# Nanobody variants against a Streptomyces DUF3140 domain-containing protein

Target, the DUF3140 domain-containing protein: MWWDDEPCWEANVTSYPSLTRALAETLVDVLWFIEGSEDEQIDPDDAVKVLEGVAHRVTSLSDAQRHELAMLVGEMAAAETDPSRRQFLKQFPEGFGLVDDAP

Starting nanobody, numbered sequentially: QVQLVESGGALVQPGGSLRLSCAASGRTSGIFATRWYRQAPGKEREWVAYISSTRDYTLYEDSVKGRFTISRDDARNTVYLQMNSLKPEDTAVYYCAAVQLYKGEFYTYWGQGTQVTVSS

Predicted structure:
């Protein structure tokens, strides 16, 4: 009799699909909040500096890591019901250089 | 809207140097990153270098580290790529791209490209 063992990695019903997915969603939520804030709440020059920090880290990722993030954000865009947030998500991969789409 | 115009591409011998320029005009407020890419005939486009708009962040693709330097002149709204010790494998069309976040939307602007040819 051949049994598959009981793998200890069996997921909980409440866990995210991956740590990477959870962190990507969190990054998007934070950036979306900053972008949606009024100028008197967040100085536009400070918002640019936050975006610069994100672009720096994302640009230093490997090709495979950038592709993984682009796919996760694309999945978020496909599930997004708010048109403005969906457009933000659709543009995010090119905006951060995760994909090499050029005209 | 933002327009990017590359210039400085030329034919040079191996070991030579070139400086490419990427001049931005229009509504440039909110641009946070500018990148150089290159595409050789029959190859996929590849990222070459990155510079932040206001901070001192720069990054380079491994094959150009130590030979290429990205910089900016804020007074002229221009980003430069200084290319030294050029090799035949650096032959490509070079593009700059700038990214702006404005009112919740990303806008990516591309220049037309400038041809660099390195041959003996």
């Amino acid at each position: 009799m051949w049994w598959d063992d009981e793998p200890c990695w069996e997921a909980n019903v409440t866990s995210y699909p991956s740590l990477t997915r959870a962190l990507a969603e969190t990054l998007v939520d934070v950036l979306w909040f900053i972008e949606g804030s009024e100028d008197e709440q967040i100085d536009p020059d400070d918002a640019v500096k936050v975006l610069e920090g994100v672009a720096h880290r994302v640009t230093s990722l490997s090709d495979a890591q950038r592709h993984e993030l682009a796919m996760l954000v694309g999945e978020m865009a496909a599930a997004e019901t708010d048109p403005s947030r969906r457009q933000f998500l659709k543009q995010f991969p090119e905006g951060f250089g995760l994909v090499d789409d050029a005209p | 809207q933002v327009q990017l115009v590359e210039s400085g591409g030329a034919l040079v011998q191996p070991g030579g140097s070139l400086r490419l320029s990427c001049a931005a005009s229009g509504r440039t407020s909110g641009i946070f990153a500018t990148r150089w890419y290159r595409q050789a005939p029959g190859k996929e486009r590849e990222w070459v270098a990155y510079i932040s708009s206001t901070r001192d962040y720069t990054l380079y693709e491994d094959s150009v580290k130590g030979r290429f330097t990205i910089s900016r002149d804020d007074a002229r709204n221009t980003v430069y790529l200084q290319m030294n010790s050029l090799k035949p494998e650096d032959t490509a069309v070079y593009y700059c791209a700038a990214v702006q976040l404005y009112k919740g939307e990303f806008y990516t602007y591309w220049g037309q490209g400038t041809q660099v040819t390195v041959s003996s």

All structures, and all gains, losses or ties in binding, are computed rather than measured.

## Mutant 1

Ser53 to Arg and Thr54 to Ser alter two CDR2 residues that hydrogen-bond to target Glu52, both through the backbone and Thr54 also through its side chain. The mutant is expected to be a far weaker binder. No reliable complex emerges, so the cause is unresolved.

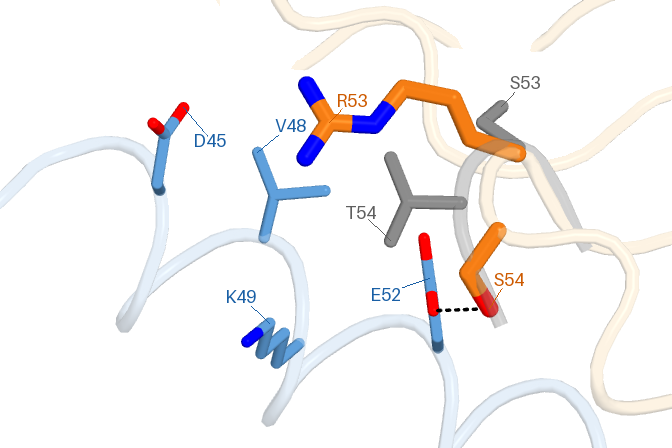
Ser53 to Arg and Thr54 to Ser near target Lys49 and Glu52, with old side chains gray, new ones orange and target residues blue. Throughout, dashed lines are the polar contacts of just the one model drawn; some don't hold up in repeat predictions, and the text doesn't count them.

## Mutant 2

CDR1 receives Gly30 to His and Phe32 to Tyr. Gly30 grazes target Val48, while Phe32 rests against target Leu51, Ala55 and Phe96. The pair is predicted to be roughly neutral and is not kept. His30 stays peripheral, and Tyr32 adds a hydrogen bond to the target Gly95 backbone. The aromatic ring retains its packing, which probably explains the tolerance.

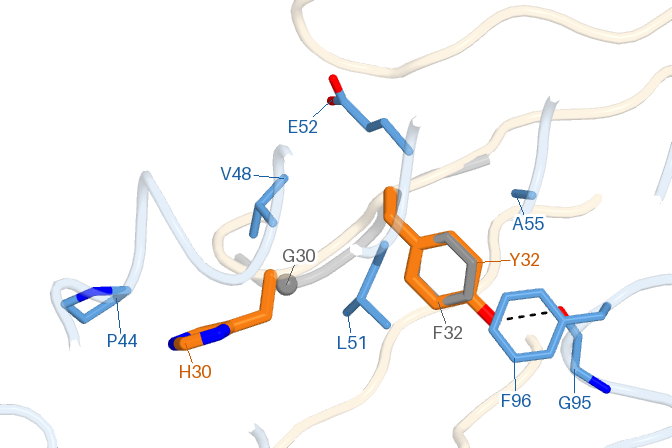
Gly30 to His and Phe32 to Tyr beside target Val48, Leu51, Gly95 and Phe96.

## Mutant 3

Phe32 to Gln removes that ring, and Gly104 to Tyr enlarges a CDR3 residue whose backbone bonds to target Glu35. Together they are expected to reduce affinity sharply. The binder cannot be placed with confidence, though lost hydrophobic packing is a plausible cause.

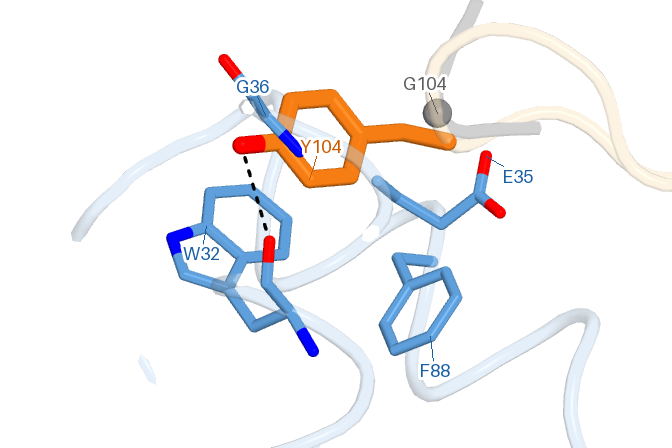
Gly104 to Tyr near target Trp32, Glu35, Gly36 and Phe88.

## Mutant 4

Phe32 to Arg accompanies Phe106 to Leu in CDR3. Both rings touch target Phe96, and Phe106 also meets Phe88, Gln91, Phe92 and Gly95. The combination is predicted to be strongly deleterious. No dependable binding geometry results; a charge and a smaller side chain may suit this largely nonpolar surface poorly.

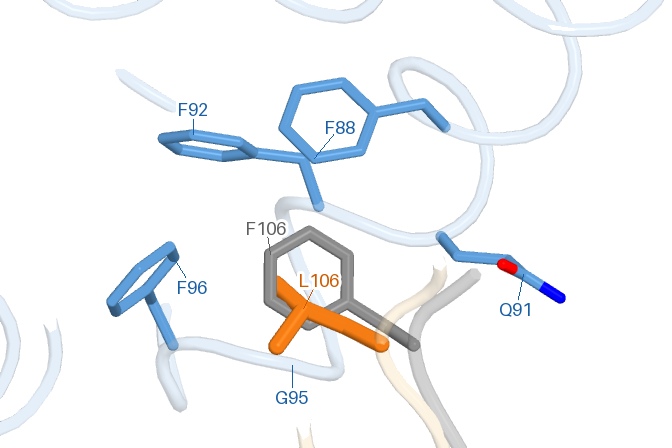
Phe106 to Leu, overlaid on the baseline pose, among target Phe88, Phe92 and Phe96.

## Mutant 5

Gly30 to Ser, beside target Val48, is paired with Val99 to Gln, at a CDR3 position lying against target Gly95. This mutant is expected to be a stronger binder and becomes the baseline. Ser30 still only brushes Val48, whereas Gln99 hydrogen-bonds to the backbone of target Glu94 and Gly95 and contacts Phe96. Glutamine's longer reach may help, although neither replacement is tested alone.

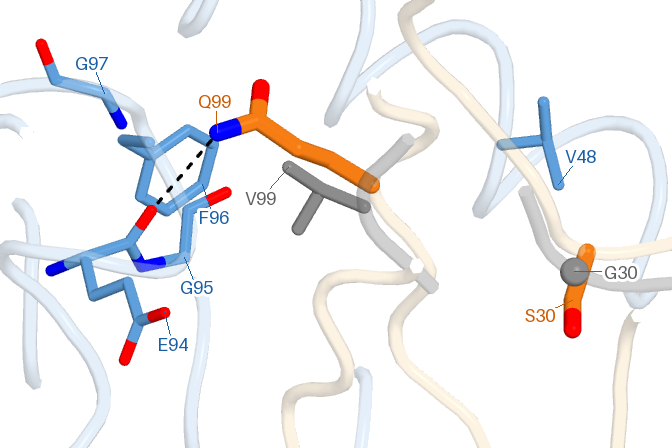
Gly30 to Ser and Val99 to Gln with target Val48, Glu94, Gly95 and Phe96.

## Mutant 6

CDR3 takes Tyr102 to Arg and Thr108 to Asp. Tyr102 has no persistent partner, and Thr108 leans on target Glu94. The replacements are expected to reduce affinity. Arg102 scarcely reaches target Glu35, and binder Ser53 loses its bond to target Glu52. Asp108 puts a negative charge close to Glu94, suggesting repulsion.

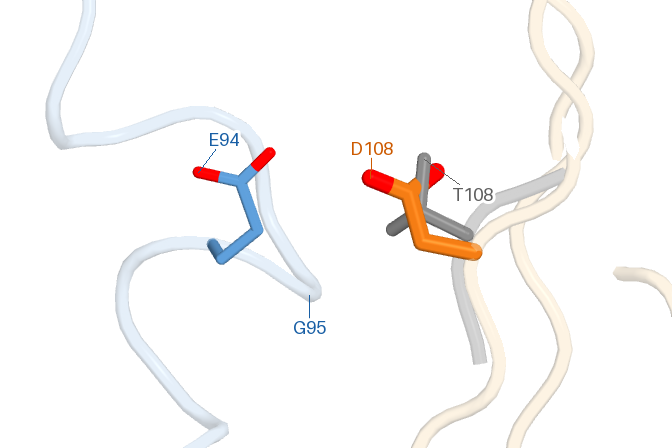
Thr108 to Asp next to target Glu94 and Gly95.

## Mutant 7

Gln99 to Met removes the amide bonded to the target backbone, while Leu101 to Trp enlarges a CDR3 contact with target Glu35, Leu51 and Phe88. A much weaker binder is expected. Met99 only skims target Gly95 and Gly97, and Trp101 gains no partners. Binder Ser53 loses its Glu52 bond, and framework Trp110 leaves target Pro103, so the bulky indole may shift the nanobody.

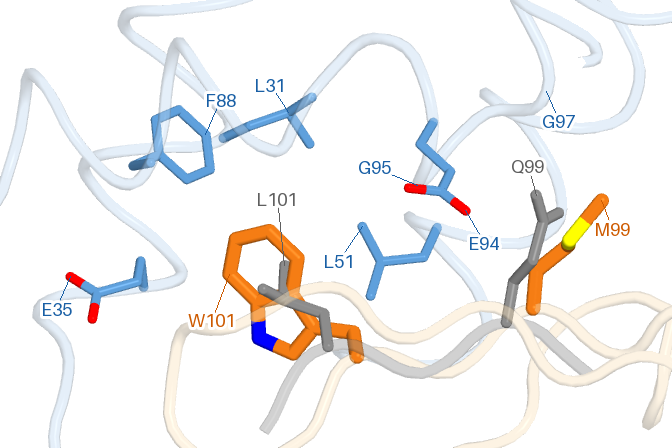
Gln99 to Met and Leu101 to Trp near target Glu35, Leu51, Phe88 and Gly95.

## Mutant 8

Ser52 to Leu and Thr54 to Tyr enlarge two CDR2 residues touching target Glu52. The predicted effect is highly deleterious. Leu52 reaches target His56 and Tyr54 reaches Val48 and Lys49, but the threonine's side-chain bond disappears. Binder Arg35 loses its bonds to target Thr59 and Phe96, and framework Trp47 leaves Thr59, as though the added bulk pries the interface apart.

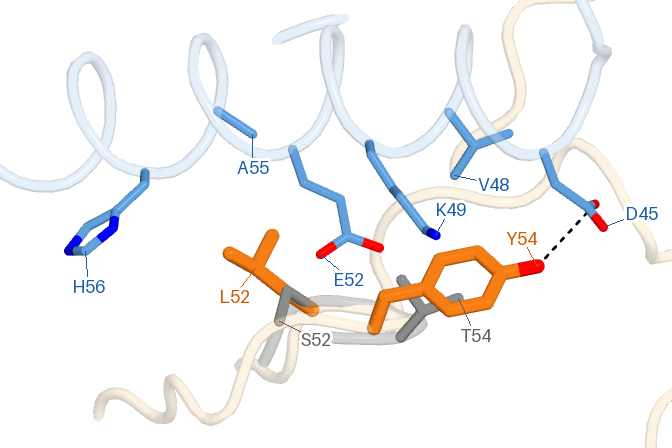
Ser52 to Leu and Thr54 to Tyr against target Val48, Lys49, Glu52 and His56.

## Mutant 9

Phe32 to Leu and Phe106 to Trp reshape two side chains that meet target Phe96. This is expected to reduce affinity greatly. No convincing complex is obtained. Since both residues remain hydrophobic, shape probably matters at one or both positions.

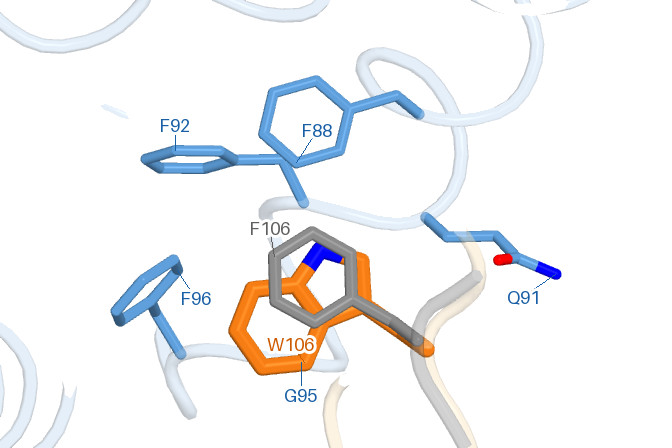
Phe106 to Trp among target Phe88, Gln91, Phe92 and Phe96.

## Mutant 10

Thr54 to Gly removes a hydroxyl bonded to target Glu52, and Gln99 to Glu replaces the amide bonded to target Glu94 and Gly95. The result is expected to be a far weaker binder. Gly54 keeps only its backbone bond, and Glu99 merely rests on Gly95, presumably because a carboxylate cannot donate hydrogen bonds. Binder Trp110 gains a bond to Glu94, but Ser53 loses its bond and Arg55 its packing against target Lys49.

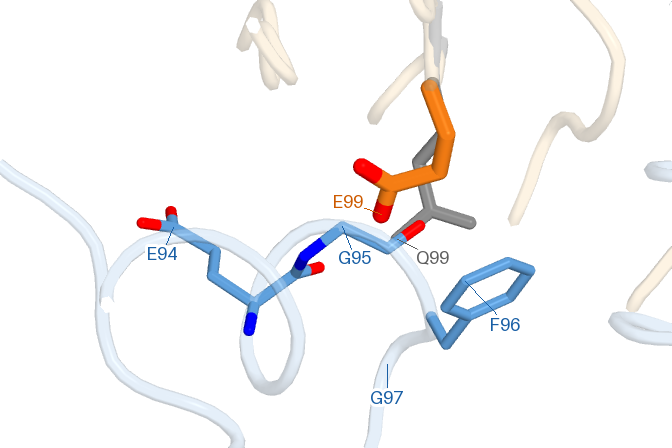
Gln99 to Glu alongside target Glu94 through Gly97.

## Mutant 11

Ser29 to Lys changes a CDR1 residue grazing target Val48, and Ser53 to Gly changes one whose backbone bonds to target Glu52. Predicted affinity is essentially unchanged, and the baseline stands. Lys29 lightly touches target Asp45, while Gly53 gives up the bond, which therefore appears dispensable.

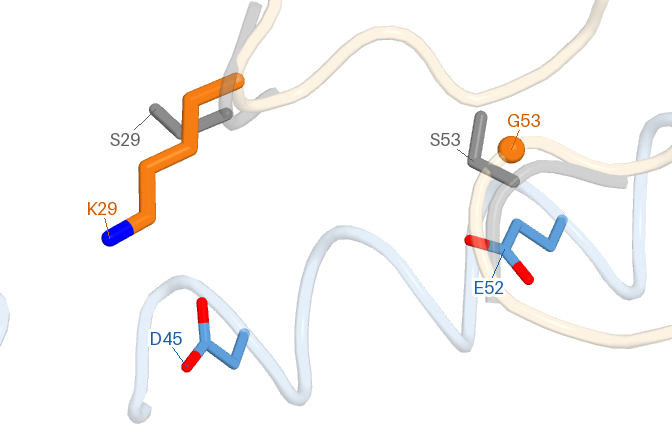
Ser29 to Lys and Ser53 to Gly with target Asp45 and Glu52.

## Mutant 12

Gln99 to Tyr exchanges the amide bonded to target Glu94 and Gly95, and Gly104 to Arg adds a side chain where the backbone bonds to target Glu35. The pair is predicted to be beneficial and is carried forward. Tyr99 trades the hydrogen bonds for packing against target Gly95 and Gly97. Arg104 lies along target Trp32, Glu35 and Gly36 and bonds to the Trp32 backbone. Binder Lys103 now bonds to Glu35 and forms a salt bridge with target Asp39, although Ser53 loses its bond. Broader engagement of this acidic patch may explain the gain, but the replacements are not separated.

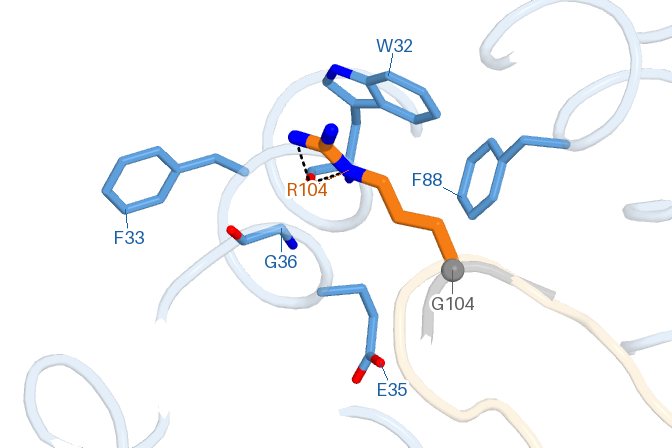
Gly104 to Arg against target Trp32, Glu35 and Gly36.

## Mutant 13

Arg35 to Gly in CDR1 joins Leu59 to Ile in CDR2. Arg35 bonds to target Thr59 and the Phe96 backbone, while Leu59 covers target His56, Thr59 and Ser60. A steep fall in affinity is expected. The complex cannot be modelled reliably, possibly because the arginine no longer bridges two target segments.

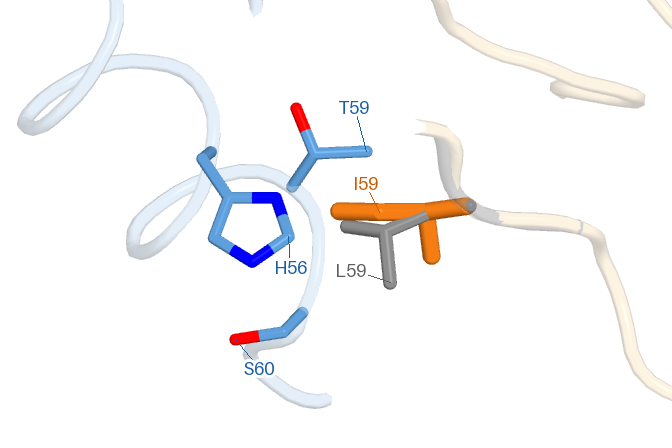
Leu59 to Ile, overlaid on the baseline pose, beside target His56, Thr59 and Ser60.

## Mutant 14

Tyr99 to Asn removes the ring on target Gly95 and Gly97, and Arg104 to Asp reverses the charge beside target Glu35. These replacements are predicted to be severely deleterious. Without a trustworthy complex, repulsion from Glu35 and lost packing remain conjectures.

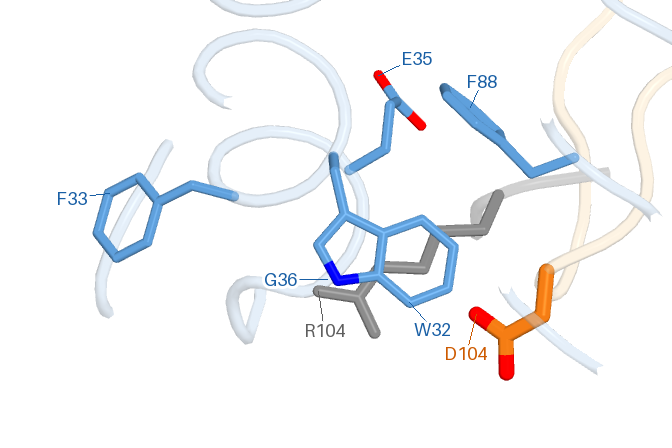
Arg104 to Asp, overlaid on the baseline pose, near target Trp32, Glu35 and Gly36.

## Mutant 15

CDR3 receives Lys103 to Pro and Arg104 to Lys. Lys103 engages target Glu35, Ser37 and Asp39, and Arg104 touches Trp32, Glu35 and Gly36. The mutant is expected to be a much weaker binder. Pro103 hardly contacts Glu35, Lys104 holds Glu35 alone, and binder Arg55 loses its packing against target Glu52. Proline lacks both a charge and a backbone NH, which probably contributes.

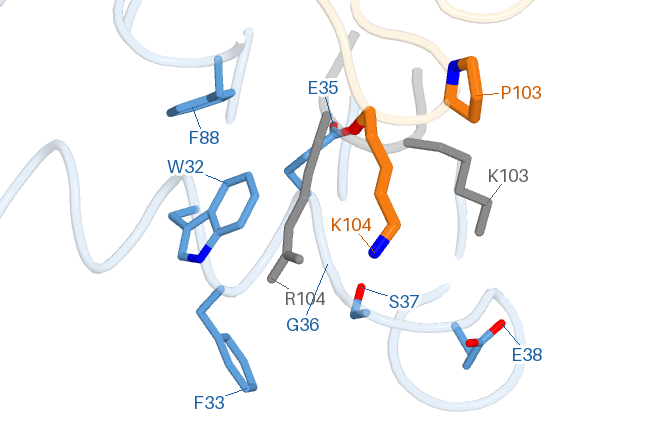
Lys103 to Pro and Arg104 to Lys near target Trp32, Glu35 and Ser37.

## Mutant 16

Ser30 to Trp enlarges a marginal contact with target Val48. Tyr50 to Asn shortens a CDR2 residue that covers target Ala55, His56 and Thr59 and bonds to the Glu52 and His56 backbone. The combination is predicted to be about neutral and is not adopted. Trp30 settles against target Pro44 and Val48, while Asn50 retains only Thr59, so a gain may offset a loss.

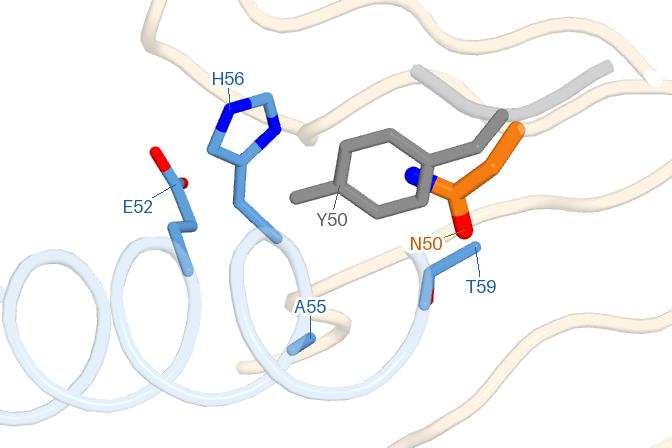
Tyr50 to Asn facing target Glu52, Ala55, His56 and Thr59.

## Final design and target preferences

The best design is mutant 12: QVQLVESGGALVQPGGSLRLSCAASGRTSSIFATRWYRQAPGKEREWVAYISSTRDYTLYEDSVKGRFTISRDDARNTVYLQMNSLKPEDTAVYYCAAYQLYKREFYTYWGQGTQVTVSS

It carries Gly30 to Ser, Val99 to Tyr and Gly104 to Arg and is expected to be a far stronger binder than the start. Its interface is modelled with moderate confidence.

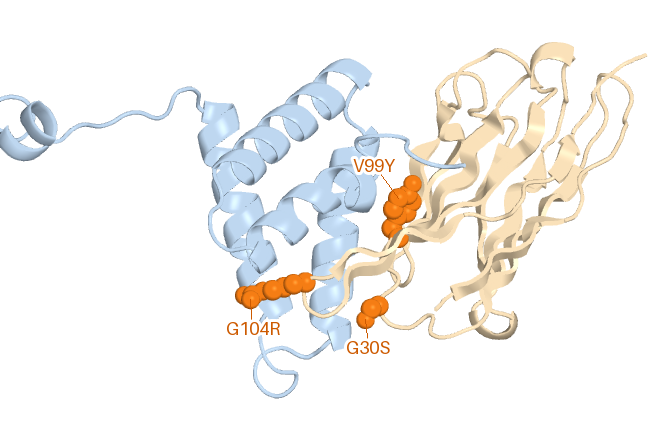
The final complex, with the target pale blue, the binder pale orange and side chains differing from the start as orange spheres.

Because replacements come in pairs, preferences at single positions are inferred. The predictions favor a hydrophobic center of binder Phe32 (or Tyr), Leu101 and Phe106 over target Leu51, Ala55, Phe88, Phe92 and Phe96. Around it, they favor binder Arg35 bridging target Thr59 and Phe96, small polar Ser52 and Thr54 at target Glu52, and basic Lys103 and Arg104 near target Glu35 and Asp39. Binder position 99 accommodates either hydrogen-bonding Gln or closely packed Tyr, and positions 29 and 30 appear permissive.

The predictions disfavor acidic residues at binder positions 99, 104 and 108, added bulk at 52 to 54 or 101, proline at 103, and nonaromatic residues at 32.